# A nanobody against a Parvibaculum winged helix-turn-helix domain

A loop tyrosine, flanked by a proline and a hydrophobic stretch of helix, marked the binding site on this winged helix-turn-helix domain-containing protein from Parvibaculum sp. All structures and binding outcomes here were computed, and none was measured.

Target sequence: MRQEERYWDHILAVLIVRGGTAPAGDVIAAVARRAGLTAADMRPTNADGRPKYKCHIEAAKQYLRHSGLVVSSGRGTWSITSKGKSSYPLSGKRHIAIKRSGNAHWY

Starting nanobody (VHH): EVQLVESGGGLVQPGGSLRLSCVGSGRTLSDYTPGWYRQAPGQEPEFLARILFGDVTIYADSVKGRFTISRDLAKSTVYLQMDYLKPEDTAVYYCNAIPIDGFPDAWGQGTQVTVSS

Modelled complex:
Amino acid sequence: MRQEERYWDHILAVLIVRGGTAPAGDVIAAVARRAGLTAADMRPTNADGRPKYKCHIEAAKQYLRHSGLVVSSGRGTWSITSKGKSSYPLSGKRHIAIKRSGNAHWY
Amino acid sequence: EVQLVESGGGLVQPGGSLRLSCVGSGRTLSDYTPGWYRQAPGQEPEFLARILFGDVTIYADSVKGRFTISRDLAKSTVYLQMDYLKPEDTAVYYCNAIPIDGFPDAWGQGTQVTVSS
């Protein structure tokens, strides 16, 4: 399982509903809530002391940037591109009406 | 959570028009950003249109100029007006709504559109 894949659609959705651009910290917080992360999920840290979940969300954003779906727009903000808006959701499209059946990585 | 139900699909000849409706219930659509998708047989779902905050609309290039998304908040309904239909537009059409806050998205069950002579 790629830890960052679970966040791809959450990042895109958060940016869409926030008008296309938002501060990275606000996106990370909203993504964590949208993904259902608990305090226990958010507690682990990397060796450098940074929370692992934030690093995973940042890695997910870098994937989206390399794919042309998100850009970094000055002052620590993330913006969704036209391609990003059109590509949402990246996963689970064929399971649109069934959010509890075998599409676990989208939840 | 909002429940979405699409309607208005059917059989239409090339060059014809259809208007799809998506009625929301449970919660008001003003708490969501609504959009439309379609899925043709053997294909991945395709984004078509969305109403963003501030009533800004976006469209996929494949339908820009032919499809128009709109909504009536008083009726809790989102529409997709489809003009100049082509056989390539044949698909199941799905209404989607992304909540401004919270999780998950709302999706309808889909309505079939068939464009055939």

Numbering runs sequentially along each chain, without an antibody scheme. That tyrosine, the target's Tyr88, lay against binder residues Tyr37 in the framework and Ile98 and Asp105 in CDR3. Ile98 also met the target's helical Ile16 and Val17, while Asp105 formed a salt bridge with the target's Arg34.

Every replacement was made in the binder, and each design was built on and compared with the baseline, the best design up to that point.

## I98L+G102S+F103P

I98L+G102S+F103P, all in CDR3, left predicted affinity about the same and was not kept. Leu98 retained isoleucine's contacts with the target's Ile16, Val17 and Tyr88 and added Ala13, suggesting room for either aliphatic shape. Positions 102 and 103 only grazed the target's Arg34 before and after. The pose shifted, and binder Thr33 lost its packing on Val17.

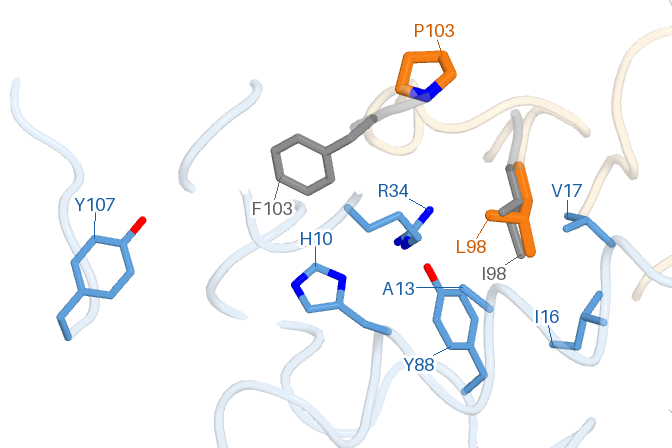
I98L and F103P near target Ile16, Val17, Arg34 and Tyr88, with old side chains gray, new ones orange and target residues blue. Throughout, dashed lines are the polar contacts of just the one model drawn; the discussion ignores those that don't recur across predictions.

## L52I+I100Y+P104K

With L52I+I100Y+P104K, predicted binding was essentially unchanged, so the baseline stayed. In CDR2, Ile52 skimmed the target's Ile16 much as leucine had. In CDR3, the larger Tyr100 rested on the target's Val17, and position 104 still had no steady partner. The binder moved, losing packing by its Thr33 and Tyr94, which may have offset the new contact.

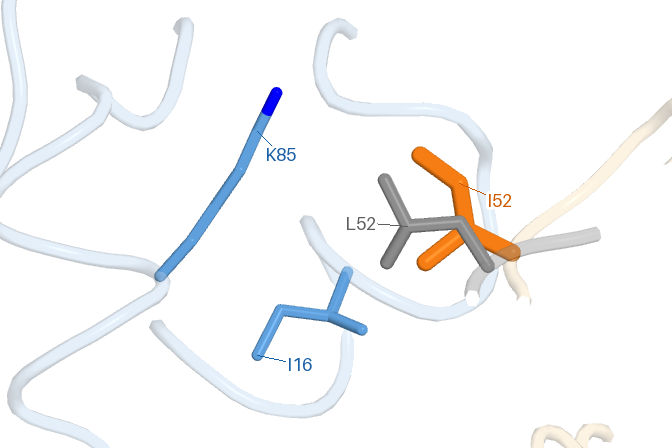
L52I beside target Ile16 and Lys85.

## I58E+I98Y

I58E+I98Y scored far below the baseline and was dropped. No reliable complex was predicted. Binder Ile58, in CDR2, had lain against the target's Lys85, and Ile98 against its Ile16, Val17 and Tyr88. A tyrosine may be too bulky for the latter spot, though the glutamate could also have contributed.

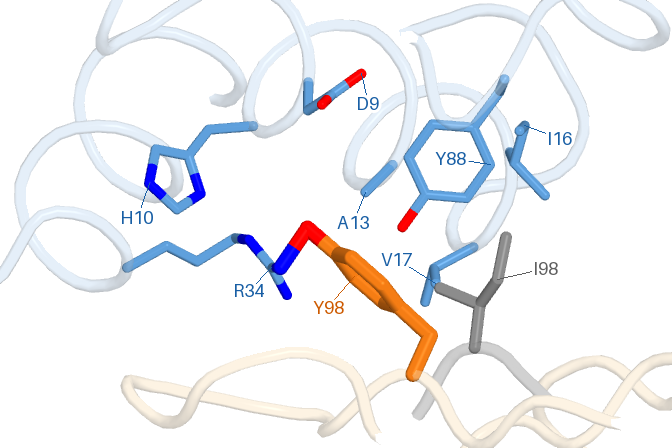
I98Y among target Ala13, Ile16, Val17 and Tyr88.

## T33S+L52Q

T33S+L52Q was predicted to bind more tightly and became the baseline. Binder Leu52 had only brushed the target, whereas Gln52 hydrogen-bonded to the backbone of its Ile16, something a hydrocarbon side chain cannot do. The smaller Ser33 in CDR1 eased off the target's Val17. Binder Ile98 gained contact with Ala13, and Asp105 stopped packing on Tyr88. The hydrogen bond was a plausible benefit, but neither replacement was tried alone.

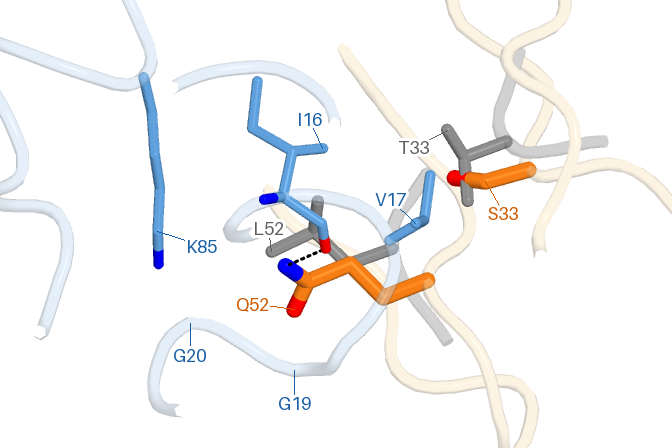
T33S and L52Q near target Ile16, Val17, Gly19 and Lys85.

## R50L

R50L was predicted to diminish binding greatly and was discarded. Arg50, in CDR2, had packed on the target's Ile16, and with leucine the binder found no dependable placement. That one hydrophobic contact did not explain so large a loss. Arginine's length or guanidinium group may have helped to organize the binding face.

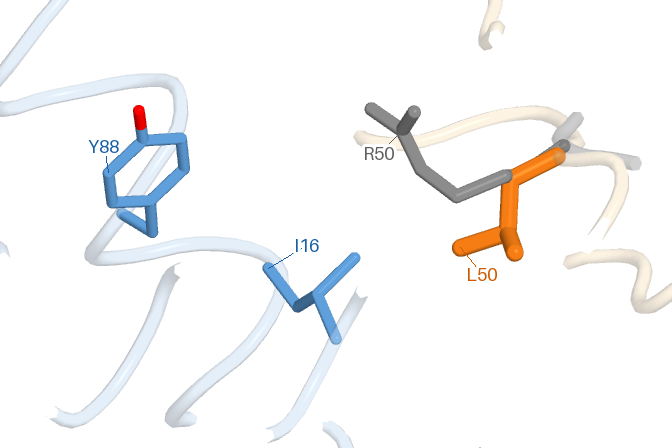
R50L beside target Ile16 and Tyr88.

## Q52E+I98Y

Predicted affinity was far lower for Q52E+I98Y, which was not kept. The model could not settle on a complex. Glutamate lacks the amide donor with which binder Gln52 probably bonded to the target's Ile16 backbone, and tyrosine again brought a ring into the hydrophobic spot held by Ile98. Either could have been responsible.

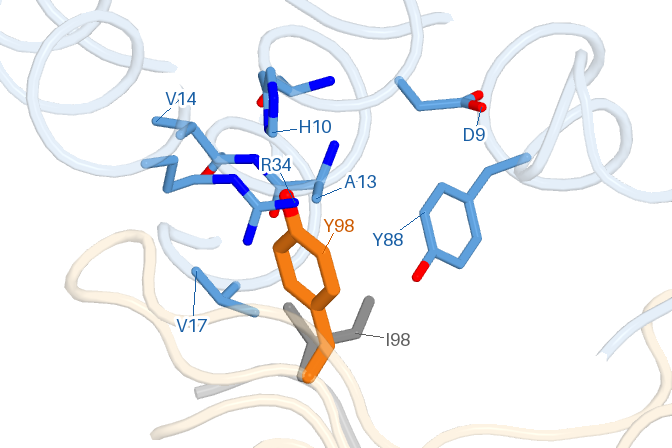
I98Y laid onto the earlier design's pose, near target Ala13, Val17 and Tyr88.

## R50Y+F103L

R50Y+F103L gave much weaker predicted binding, and the baseline stood. There was no trustworthy pose to inspect. Binder Arg50 had rested on the target's Ile16, and Phe103 on its His10 and Arg34. Given R50L, losing the arginine was the likelier cause.

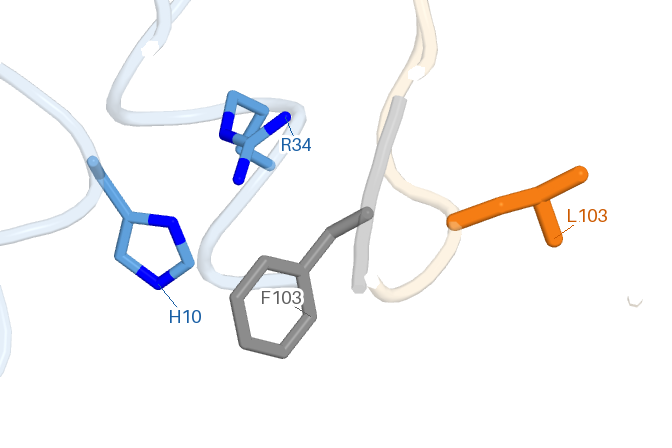
F103L beside target His10 and Arg34.

## F53G+I100V+F103T

F53G+I100V+F103T was predicted to boost binding and was carried forward. In CDR2, Phe53 had merely grazed the target's Val17, while Gly53 made a backbone-to-backbone hydrogen bond with its Ile16. Removing the side chain probably let the two main chains approach. Binder Gln52 moved its backbone hydrogen bond from Ile16 to the target's Gly19 and now packed on Ile16.

In CDR3, Val100 stayed marginal, Thr103 gave up phenylalanine's packing on the target's His10 and Arg34, and Asp101 lost a salt bridge to its Arg33. Framework Gln39 gained contact with the target's Ile96. The three replacements could not be credited separately from this design.

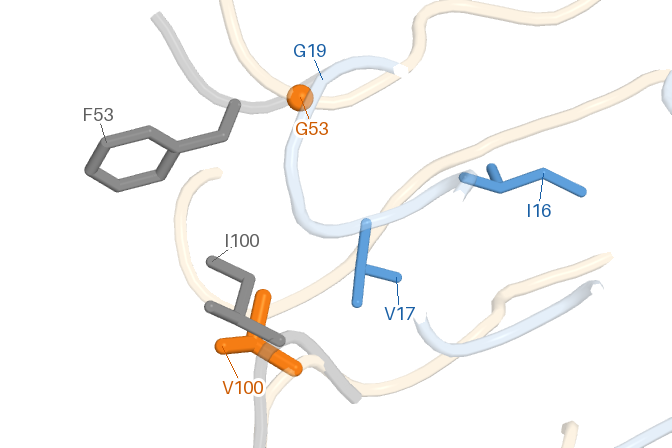
F53G and I100V near target Ile16, Val17 and Gly19.

## G53L

Predicted binding was weaker with G53L, so glycine stayed. Leu53 lost the main-chain hydrogen bond to the target's Ile16 and only brushed Val17. Binder Gln52 left the target's Gly19 and returned to the Ile16 backbone. This single replacement reversed the CDR2 rearrangement, supporting the idea that it depended on glycine.

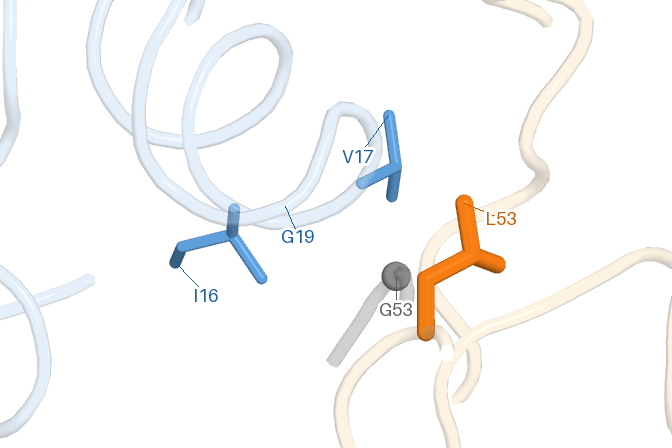
G53L near target Ile16, Val17 and Gly19.

## S33T+I58Y

S33T+I58Y scored about level with the baseline and was set aside. Binder Thr33, like serine, hardly reached the target's Ile16 and Val17. Tyr58 lay against the target's Lys85 as isoleucine had, and either can offer a nonpolar surface to lysine's long stem. The pose shifted, with binder Gln52 trading Gly19 for the Ile16 backbone.

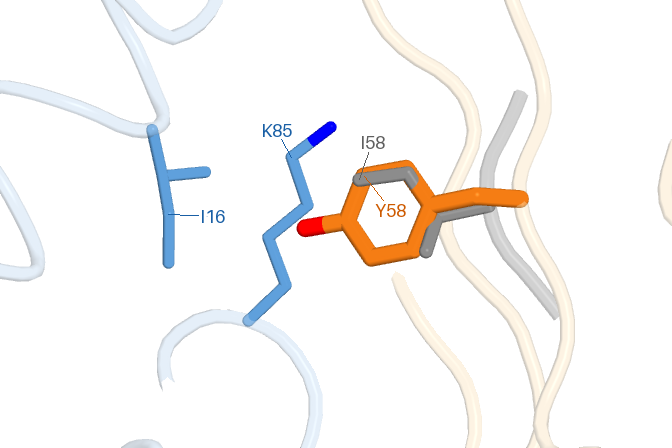
I58Y near target Ile16 and Lys85.

## Q52T+D101R+G102E

Q52T+D101R+G102E made little difference to predicted affinity and was not adopted. The shorter binder Thr52 kept packing on the target's Ile16 but lost glutamine's hydrogen bonds to Gly19 and Lys85. Arg101 put a positive charge near the target's Arg33, and binder Asp105 lost its salt bridge to Arg34.

In exchange, binder Glu102 and Pro99 made backbone hydrogen bonds to Arg34, Thr103 packed on the target's His10, and Tyr94 bonded to its Arg100. Gains and losses may have cancelled.

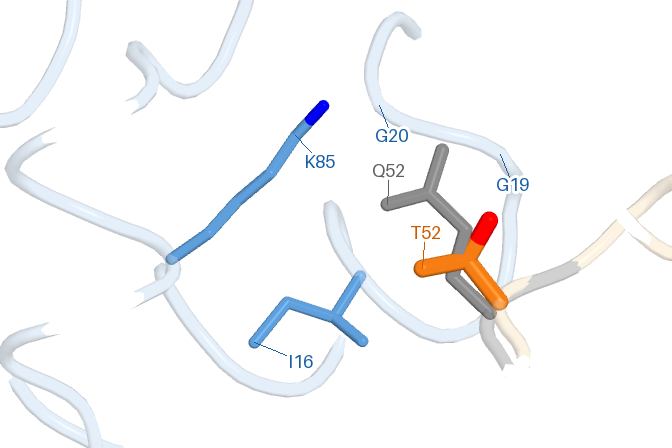
Q52T near target Ile16, Gly19, Gly20 and Lys85.

## S33I

For S33I, predicted binding held steady, and serine was retained. The larger, hydrophobic Ile33 packed on the target's Val17, which serine had only skimmed. As the pose shifted, binder Arg50 and Gln52 gained contacts around the target's Ile16 and Lys85, but framework Gln39 and Pro45 lost theirs around its Lys93 and Ile96. One edge of the interface seemed to gain at the other's expense.

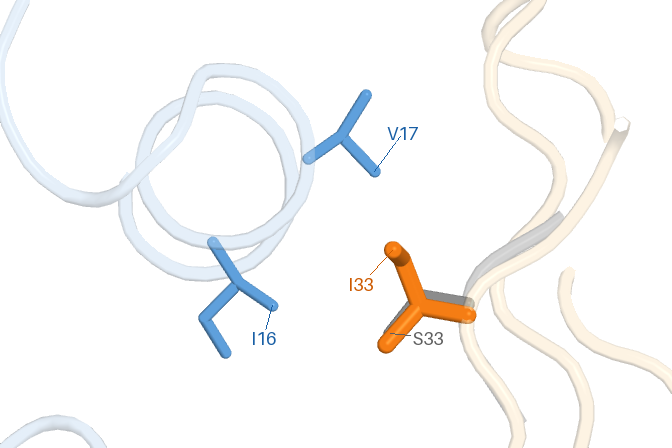
S33I beside target Ile16 and Val17.

## R50K+D105F

R50K+D105F was predicted to bind far more weakly and was dropped. No convincing complex emerged. Phenylalanine could reproduce neither the salt bridge from binder Asp105 to the target's Arg34 nor its hydrogen bond to Tyr88. Lysine kept the charge of binder Arg50, by now only lightly in contact, but lacked its guanidinium group. The two effects could not be separated.

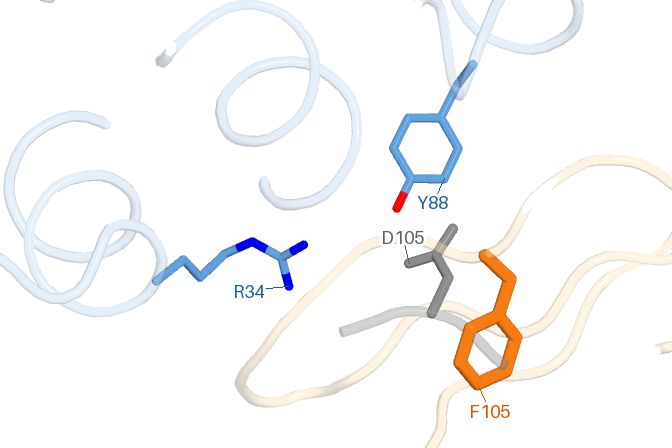
D105F near target Arg34 and Tyr88.

## D101F

Predicted affinity was higher with D101F, which became the baseline. Neither aspartate nor phenylalanine at this CDR3 position touched the target steadily, so direct contact did not explain the gain. The loop may have settled differently: binder Gly102 gained a backbone hydrogen bond to the target's Arg34, and Thr103 packed on that arginine. Binder Asp105 lost its salt bridge to Arg34, and Gln39 left the target's Ile96.

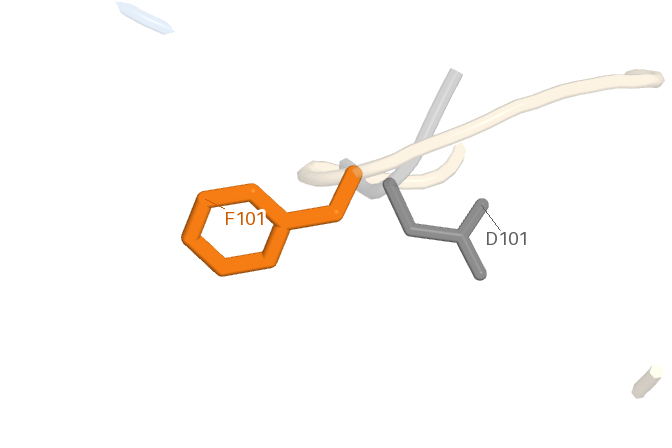
D101F, with no target residue close enough to be drawn.

## G53H

G53H scored far below the baseline and was discarded. His53 brushed target residues Ile16 through Gly19 but lost glycine's main-chain hydrogen bond, and binder Gln52 again retreated from Gly19 to the Ile16 backbone. As with leucine and phenylalanine, a side chain here appeared to keep the backbones apart.

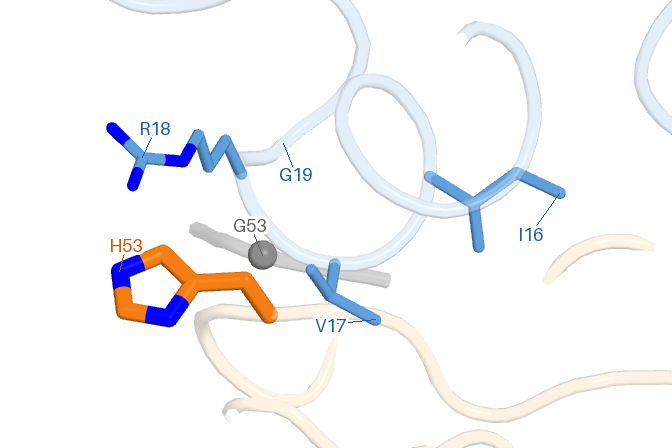
G53H near target Ile16, Val17, Arg18 and Gly19.

## R50F+I98W+P99Y

With R50F+I98W+P99Y, predicted binding was much weaker, and the baseline remained. No pose could be assigned with confidence. Tryptophan probably crowded the space that binder Ile98 filled among the target's Ala13, Ile16, Val17 and Tyr88. However, Arg50 was also removed, and tyrosine replaced a CDR3 proline that had lightly touched the target, so the cause stayed uncertain.

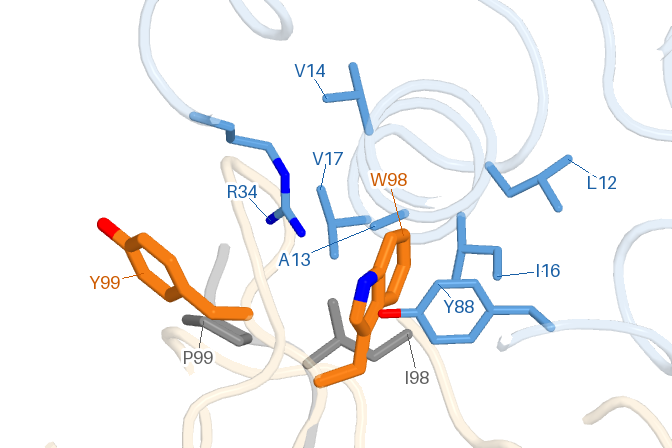
I98W and P99Y laid onto the earlier design's pose, near target Ile16, Val17, Arg34 and Tyr88.

## R50M+I98K+D105A

R50M+I98K+D105A had far lower predicted affinity and was not kept. The binder had no credible placement. Lys98 would have brought a charge to the target's hydrophobic patch, Ala105 could not hydrogen-bond to its Tyr88 as aspartate had, and Met50 lacked arginine's polar end. Any of these might have contributed.

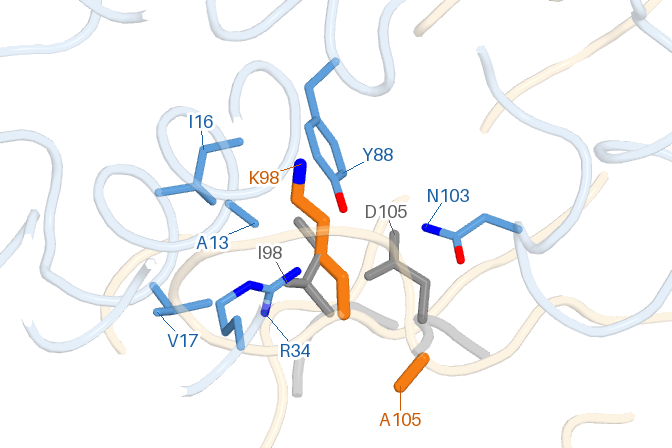
I98K and D105A laid onto the earlier design's pose, near target Ile16, Val17, Arg34 and Tyr88.

## The best design and what the target wants

The best design carried T33S+L52Q+F53G+I100V+D101F+F103T. It had a confidently modelled interface and was predicted to bind far more tightly than the starting nanobody.

Final sequence: EVQLVESGGGLVQPGGSLRLSCVGSGRTLSDYSPGWYRQAPGQEPEFLARIQGGDVTIYADSVKGRFTISRDLAKSTVYLQMDYLKPEDTAVYYCNAIPVFGTPDAWGQGTQVTVSS

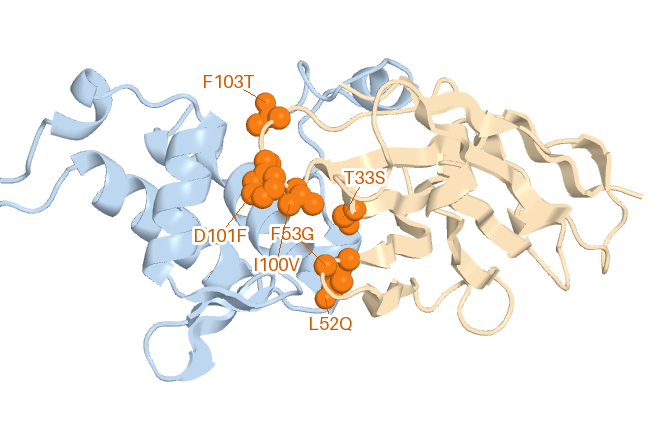
The final complex, with the target pale blue, the binder pale orange and side chains that differ from the start as orange spheres.

The predictions favored a binder that surrounded the target's Tyr88. Binder Tyr37 packed on it and bonded to its backbone, Asp105 packed on it and supplied another hydrogen bond, and a medium aliphatic side chain at 98, isoleucine or leucine, bridged it to Ala13, Ile16 and Val17. Binder Phe47 and Trp107, never varied, covered the target's Ser86 and Pro89.

In CDR2, the favored pair was Gly53, for backbone pairing with the target's Ile16, and Gln52, for hydrogen bonds to Gly19 and Lys85, although a design with Thr52 scored similarly. Isoleucine or tyrosine at binder position 58 suited Lys85, and position 33 accepted serine, threonine or isoleucine. In CDR3, Phe101 was favored, apparently indirectly, with Gly102 and Thr103 engaging the target's Arg34.

The predictions argued most directly against a bulky side chain at binder position 53 and against losing Arg50, despite its sparse contacts. Aromatic or charged residues at 98 and nonpolar ones at 105 also looked best avoided, though they were only ever tried alongside other replacements.